# Designing a nanobody against the bromodomain of yeast Bromodomain-containing factor 1

The target is the bromodomain of Bromodomain-containing factor 1 from Saccharomyces cerevisiae.

Target sequence: PQNPIPKHQQKHALLAIKAVKRLKDARPFLQPVDPVKLDIPFYFNYIKRPMDLSTIERKLNVGAYEVPEQITEDFNLMVNNSIKFNGPNAGISQMARNIQASFEKHMLNM

Starting nanobody, numbered sequentially along the chain: DVQLVESGGGLVQAGGSLRLSCAASGFSISDYLMYWGRQAPGKGREWVSGINVIDGIKAYASSVKGRFTISRDNAKNTLYLQMNNLKPEDTALYYCAKLDSTGYITTYWGQGTQVTVSS

Predicted starting complex, target first:
Amino acid sequence: PQNPIPKHQQKHALLAIKAVKRLKDARPFLQPVDPVKLDIPFYFNYIKRPMDLSTIERKLNVGAYEVPEQITEDFNLMVNNSIKFNGPNAGISQMARNIQASFEKHMLNM
Amino acid sequence: DVQLVESGGGLVQAGGSLRLSCAASGFSISDYLMYWGRQAPGKGREWVSGINVIDGIKAYASSVKGRFTISRDNAKNTLYLQMNNLKPEDTALYYCAKLDSTGYITTYWGQGTQVTVSS
Repeated sequence: PQNPIPKHQQKHALLAIKAVKRLKDARPFLQPVDPVKLDIPFYFNYIKRPMDLSTIERKLNVGAYEVPEQITEDFNLMVNNSIKFNGPNAGISQMARNIQASFEKHMLNM
Repeated sequence: DVQLVESGGGLVQAGGSLRLSCAASGFSISDYLMYWGRQAPGKGREWVSGINVIDGIKAYASSVKGRFTISRDNAKNTLYLQMNNLKPEDTALYYCAKLDSTGYITTYWGQGTQVTVSS
């Protein structure tokens, strides 16, 4: 990772993530899923690559992304994990799609 | 009203078999992740097996894999657990659970059915 994304793209992506975190629908996604706290110990039997907004923000801050598409890939992973675990028609999955739409809008206005 | 009613428990000799049923009402089991858990006396709750919504993937705790089979009958709105080659360590109160993700993850449990495996 010797080629992190340019600082202006990092700053824009970070602002996009922070804007998404303020949305009401972002609340279930602000922190990693805690299977013990949520009483879903089988979560990792279904979800092999967990992802959440705090992890994306941390990766941005430490320069872990090399291209903007990798940020979008992690965001989509977070959304797809919700759909896979909860089902496409679950309320939490709709919340995930709502914040995905907001994220995509912010990223297009770079 | 959400209700989950487990049945099929009982006393069985080691090596024996039981089939548990979980009759659900107030919702369709095809719309939610459903699972079986168990709690032995003096121990915490242990997840046993689950079946997810989208692709119907069945998952099992390592302690029961190869011996237990989860299934569901959507027309009867009923979840099943076929338990074969039972061992004394399988002795527990067995309950089914519904995962509800409308806003936040919430789990609903039945009252359970006792399984006792004698040696």

All structures and binding outcomes here are computed predictions about the interface, and none has been checked by experiment.

## Round 1: L99D

Each swap is made on the template, the best design so far, which at first is the starting nanobody. L99D replaces Leu99 in its CDR3 with aspartate. The starting design cannot be placed reliably on the target, so the leucine's contacts are unknown.

The swap is predicted to hurt binding and is dropped. The variant cannot be placed either, so no contact explains the loss, though a charge may be unwelcome at this hydrophobic position.

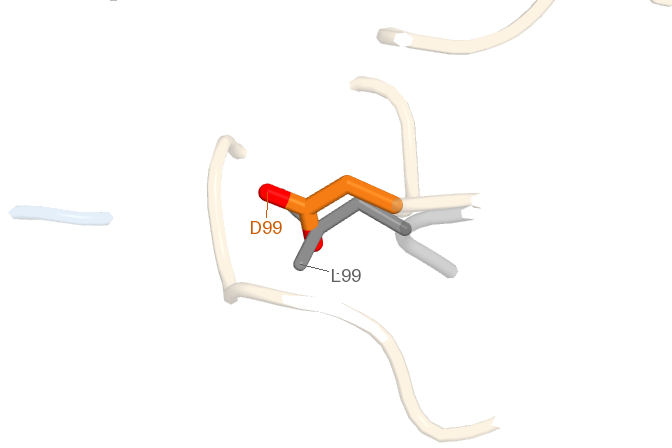
L99D, with the old binder laid onto the new pose, the old side chain gray and the new one orange; target residues, blue in close-ups, are too distant to be drawn here. The close-ups each come from a single predicted structure, whose polar contacts are dashed; a bond that most other predictions lack is treated as absent in the text.

## Round 2: Y104I

Y104I trades the aromatic Tyr104 of CDR3, whose partners are unknown, for a branched aliphatic residue. Against the template, it is predicted to leave binding about the same, and tyrosine stays. The binding mode remains uncertain.

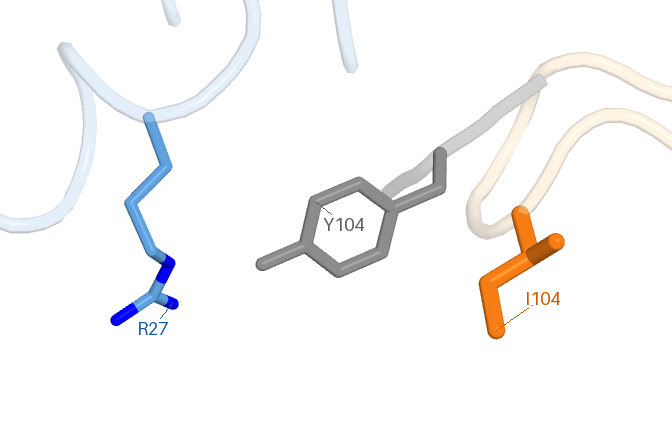
Y104I, shown with target Arg27.

## Round 3: I54Y

I54Y puts a large aromatic ring in place of Ile54 in CDR2, which has no assignable contacts. Predicted binding comes out about equal to the template's, and the swap is set aside. The added bulk does not settle the nanobody's position.

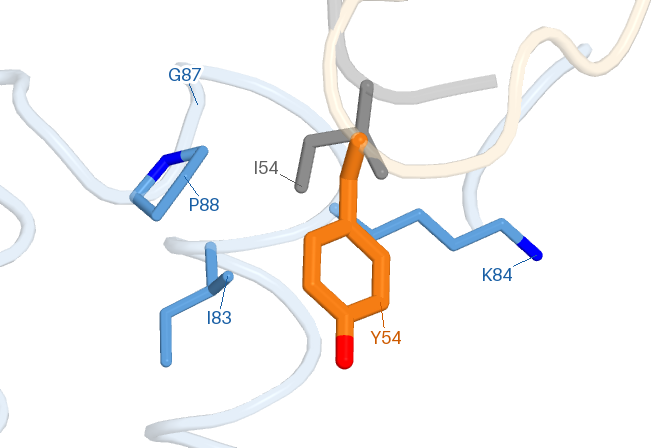
I54Y, shown with target Ile83, Lys84, Gly87 and Pro88.

## Round 4: Y104D

Y104D replaces the binder's Tyr104 with a short acidic residue. It is predicted to preserve affinity, and the template is unchanged. Placement is still unreliable, but similar results with tyrosine, isoleucine and aspartate suggest that this position is not what limits the starting design.

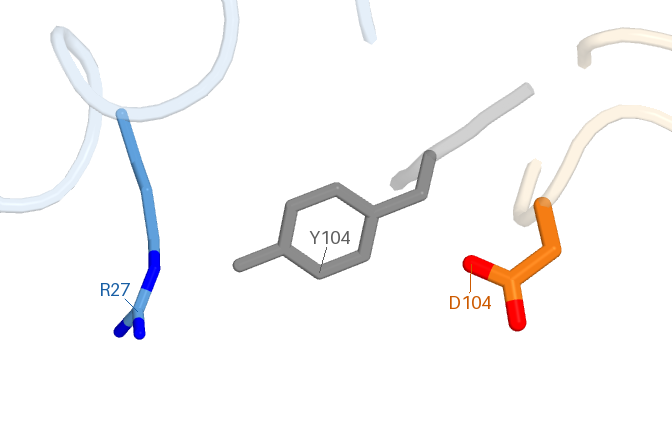
Y104D, shown with target Arg27.

## Round 5: I105V

I105V shortens Ile105 in CDR3, also without known partners, by one carbon. The modelled binder holds the target about as firmly as before, and isoleucine stays. There is again no trustworthy geometry to interpret.

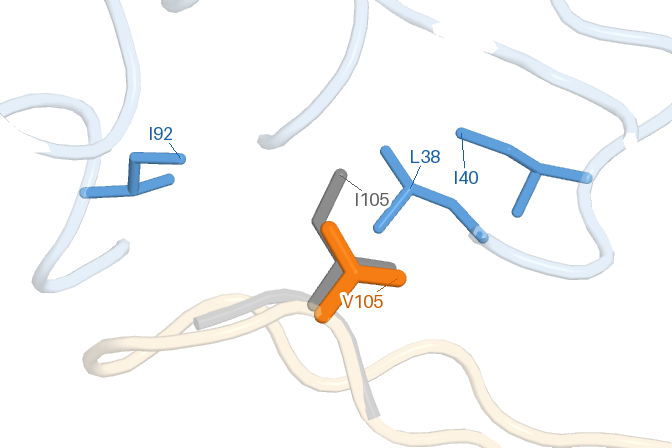
I105V, shown with target Leu38, Ile40 and Ile92.

## Round 6: V53P

V53P replaces Val53 in CDR2, whose contacts are undefined, with proline. Predicted affinity stands above that of the template.

The nanobody now takes up a credible position, with Pro53 resting against target Phe85 and Gly87, where a helix gives way to a loop. Proline restricts the backbone and may hold CDR2 in a shape that fits this surface. V53P enters the template.

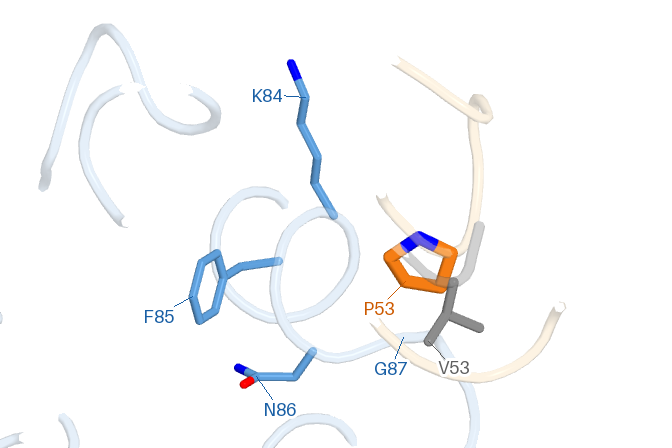
V53P, shown with target Lys84, Phe85, Asn86 and Gly87.

## Round 7: D55E

D55E lengthens Asp55 in CDR2, which only grazes target Lys84, while keeping its negative charge. The swap is predicted to help binding greatly and joins V53P in the template.

Glu55 also makes only glancing contact with Lys84, so the contacts do not explain the gain. The longer side chain might place its charge more favorably near the lysine, but no salt bridge is seen.

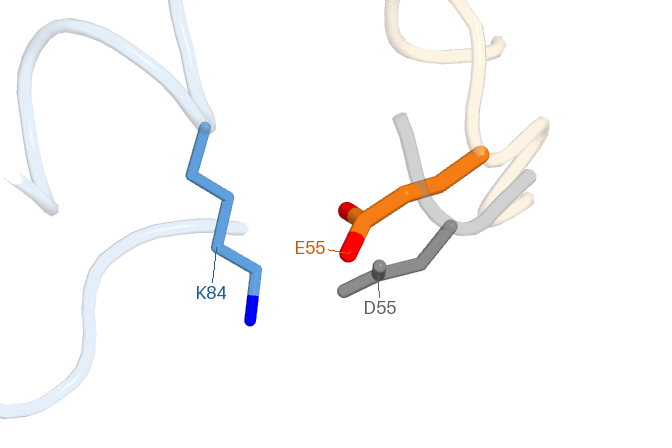
D55E, shown with target Lys84.

## Round 8: P53H

P53H substitutes histidine for the binder's Pro53, which now lies against target Phe85, Asn86 and Gly87. Against the template, it is predicted to make a far poorer binder.

The nanobody no longer has a dependable position. Histidine is bulkier and, like the original valine, lacks proline's backbone constraint, so a compact, rigid residue probably suits this site. Pro53 stays.

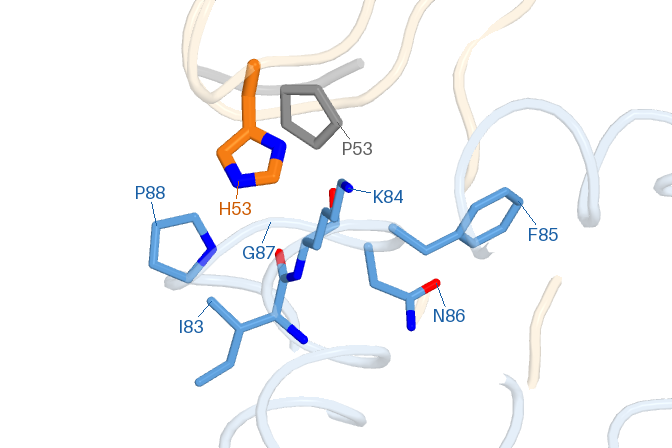
P53H, shown with target residues Ile83 through Pro88.

## Round 9: I54V

I54V trims Ile54 in CDR2, which leans on Pro88 in a target loop. Computed binding comes out about equal to the template's. Val54 still reaches Pro88, suggesting that the extra carbon adds little. The template keeps isoleucine.

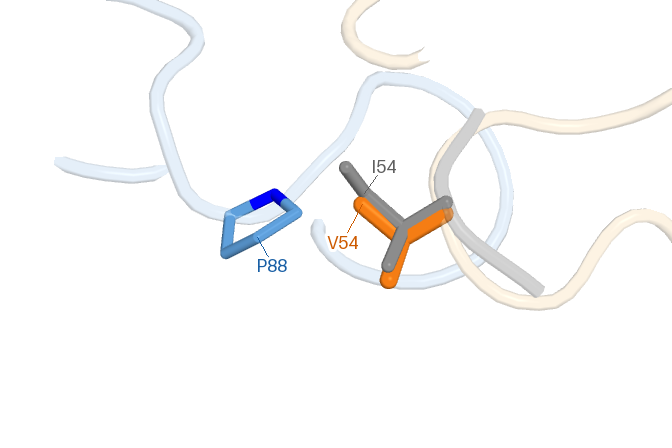
I54V, shown with target Pro88.

## Round 10: G50I

G50I adds a branched side chain at Gly50 in CDR2, whose backbone forms a hydrogen bond with target Tyr46. Compared with the template, it is predicted to reduce affinity sharply.

No reliable complex emerges. The backbone probably approaches the target too closely here to leave room for isoleucine, and glycine is retained.

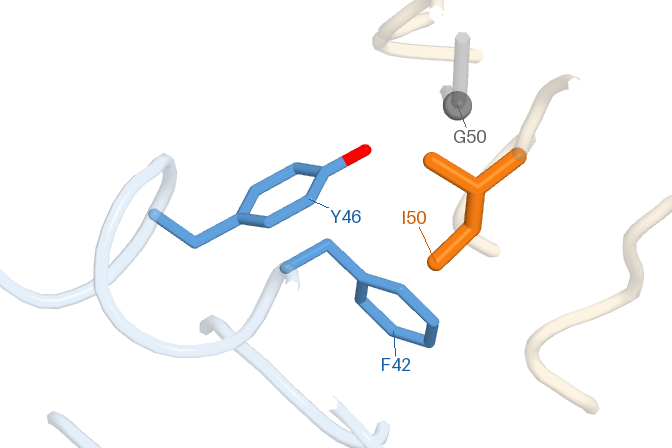
G50I, shown with target Phe42 and Tyr46.

## Round 11: G103P

G103P places proline at Gly103 in CDR3, which just brushes target Ile92 and Met95. The modelled binder holds the target more firmly.

Pro103 nestles against both of these helix residues and also reaches Pro28 in a target loop. Its ring likely fills a hydrophobic patch that glycine leaves open, and it may stiffen CDR3 too. The template becomes V53P+D55E+G103P.

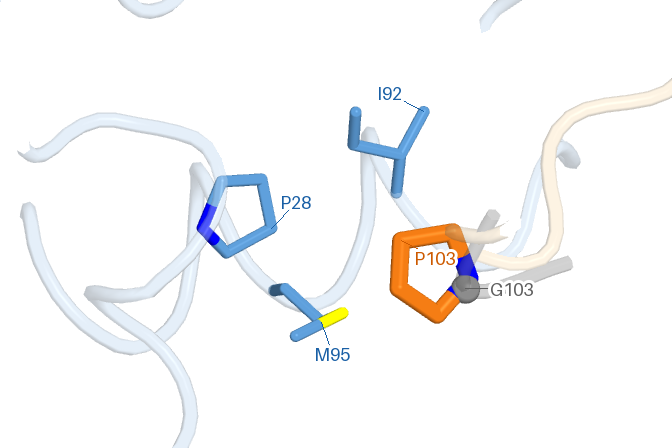
G103P, shown with target Pro28, Ile92 and Met95.

## Round 12: S101Q

S101Q puts a longer polar residue at Ser101 in CDR3. The serine hydrogen-bonds to target Asn86, makes backbone-to-backbone hydrogen bonds with target Gly91 and Ile92, and sits against Ile92. Predicted affinity stands level with that of the template.

Gln101 keeps both interactions with Ile92 but loses the bonds to Asn86 and Gly91, which may therefore be dispensable or compensated. The swap is not carried forward.

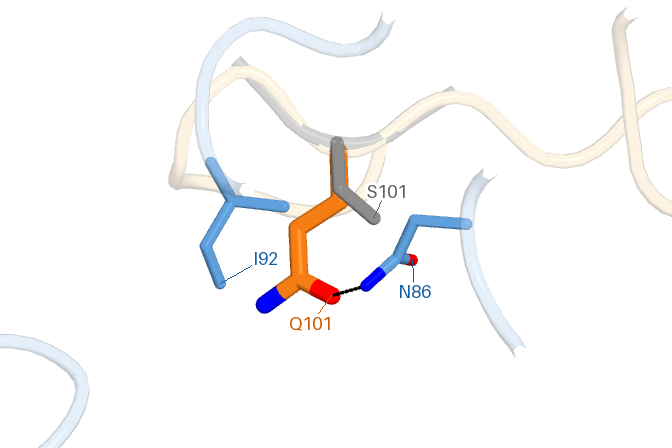
S101Q, shown with target Asn86 and Ile92.

## Round 13: N52K

N52K introduces a long, positively charged side chain at Asn52 in CDR2. The asparagine lies against target Tyr46 and hydrogen-bonds to the backbone of target Lys84. The swap is predicted to hurt binding severely and is dropped.

The variant's placement is uncertain. Lysine probably cannot reproduce the short bridge between these two parts of the target, and its charge may be unfavorable near Lys84.

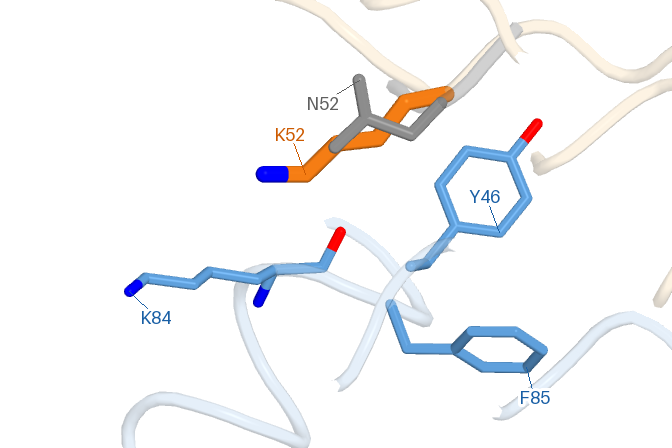
N52K, shown with target Tyr46, Lys84 and Phe85.

## Round 14: A59F

A59F adds a phenyl ring to Ala59 in CDR2, which fits against target Asn45 and Tyr46. Against the template, it is predicted to leave a much poorer binder.

Phe59 touches Asn45 but loses Tyr46, and the effects spread. Binder Asn52 loses its bond to target Lys84, binder Pro53 leaves target Phe85, and binder Ser101 loses its backbone bond with target Gly91. Binder Thr102 gains packing and a hydrogen bond with Gly91, apparently too little to compensate. The ring seems to push the nanobody out of register, and Ala59 stays.

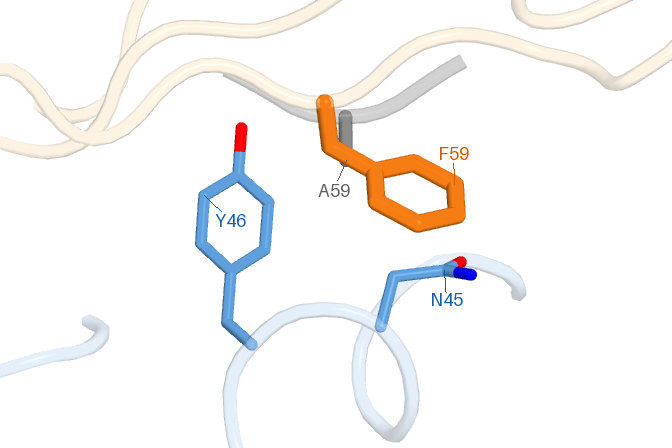
A59F, shown with target Asn45 and Tyr46.

## Round 15: I51V

I51V shortens Ile51 in CDR2, whose backbone hydrogen-bonds to target Tyr46. Predicted binding comes out about equal to the template's. Val51 keeps the bond, as is plausible for a main-chain interaction, and the template is unchanged.

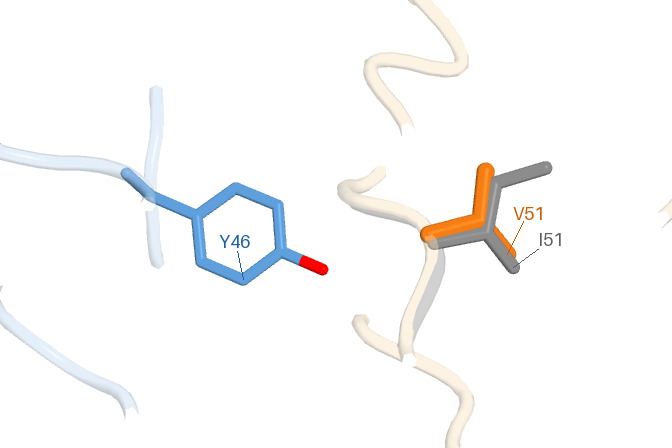
I51V, shown with target Tyr46.

## Round 16: N52W

N52W substitutes tryptophan for the binder's Asn52, the link between target Tyr46 and the Lys84 backbone. It is predicted to reduce affinity greatly, and asparagine stays.

The complex can no longer be modelled with confidence. Since lysine and tryptophan both fail here, excess size or loss of the asparagine's hydrogen bond is a likelier cause than charge alone.

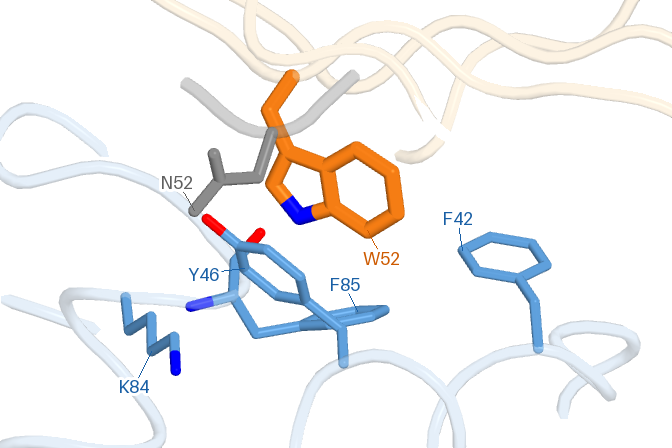
N52W, shown with target Phe42, Tyr46, Lys84 and Phe85.

## Round 17: G50F

G50F puts an aromatic ring on the binder's Gly50, beside its backbone bond to target Tyr46. The modelled binder holds the target far less firmly, and the swap is dropped.

As with isoleucine, no dependable arrangement is found. Both results suggest that this position lacks room for a large side chain or needs glycine's backbone freedom.

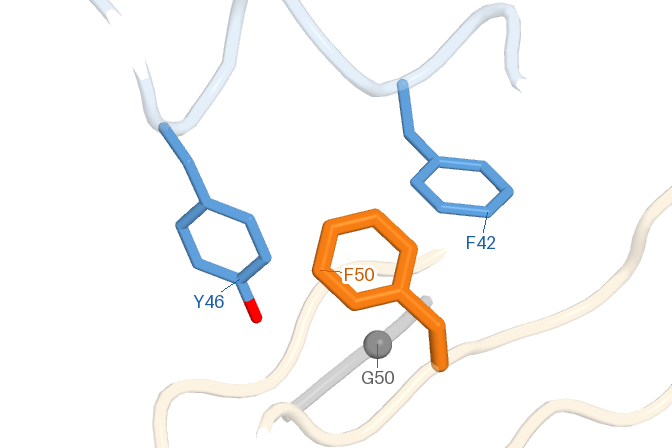
G50F, shown with target Phe42 and Tyr46.

## The final design

The best design is V53P+D55E+G103P. It is predicted to bind far better than the starting nanobody, and its interface is modelled with confidence.

Final sequence: DVQLVESGGGLVQAGGSLRLSCAASGFSISDYLMYWGRQAPGKGREWVSGINPIEGIKAYASSVKGRFTISRDNAKNTLYLQMNNLKPEDTALYYCAKLDSTPYITTYWGQGTQVTVSS

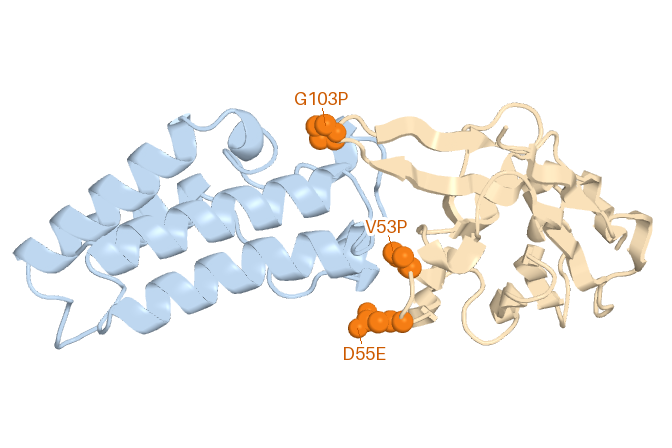
The final complex, with the target pale blue, the binder pale orange and the side chains changed by V53P+D55E+G103P as orange spheres.

## What this target wants from a binder

The predictions favor a CDR2 that fits closely around target Tyr46. The binder's Gly50 and Ile51 bond to it through their backbones, while Asn52, Ile57 and Ala59 lie against it. Binder Asn52, Pro53 and Ile54 also follow the target from Lys84 to Pro88. Of the residues tried, the predictions prefer glycine at 50, asparagine at 52, proline at 53 and alanine at 59. They strongly prefer glutamate to aspartate at 55, for reasons the contacts leave open.

In CDR3, they favor nonpolar contact: Pro103 on target Pro28, Ile92 and Met95, Ile105 on target Leu38 and Ile40, and Leu99 on target Phe42. The binder's Leu33, Tyr35 and Trp47 also surround Phe42, though no swap tests them, and its Ser101 adds hydrogen bonds.

Valine at binder position 51 or 54 and glutamine at 101 are tolerated without predicted gain. The neutral swaps at 104 and 105, and tyrosine at 54, say less, because they come from designs with no reliable placement. The predictions argue against bulky side chains at 50, 52 and 59, against giving up proline at 53, and against aspartate at 99.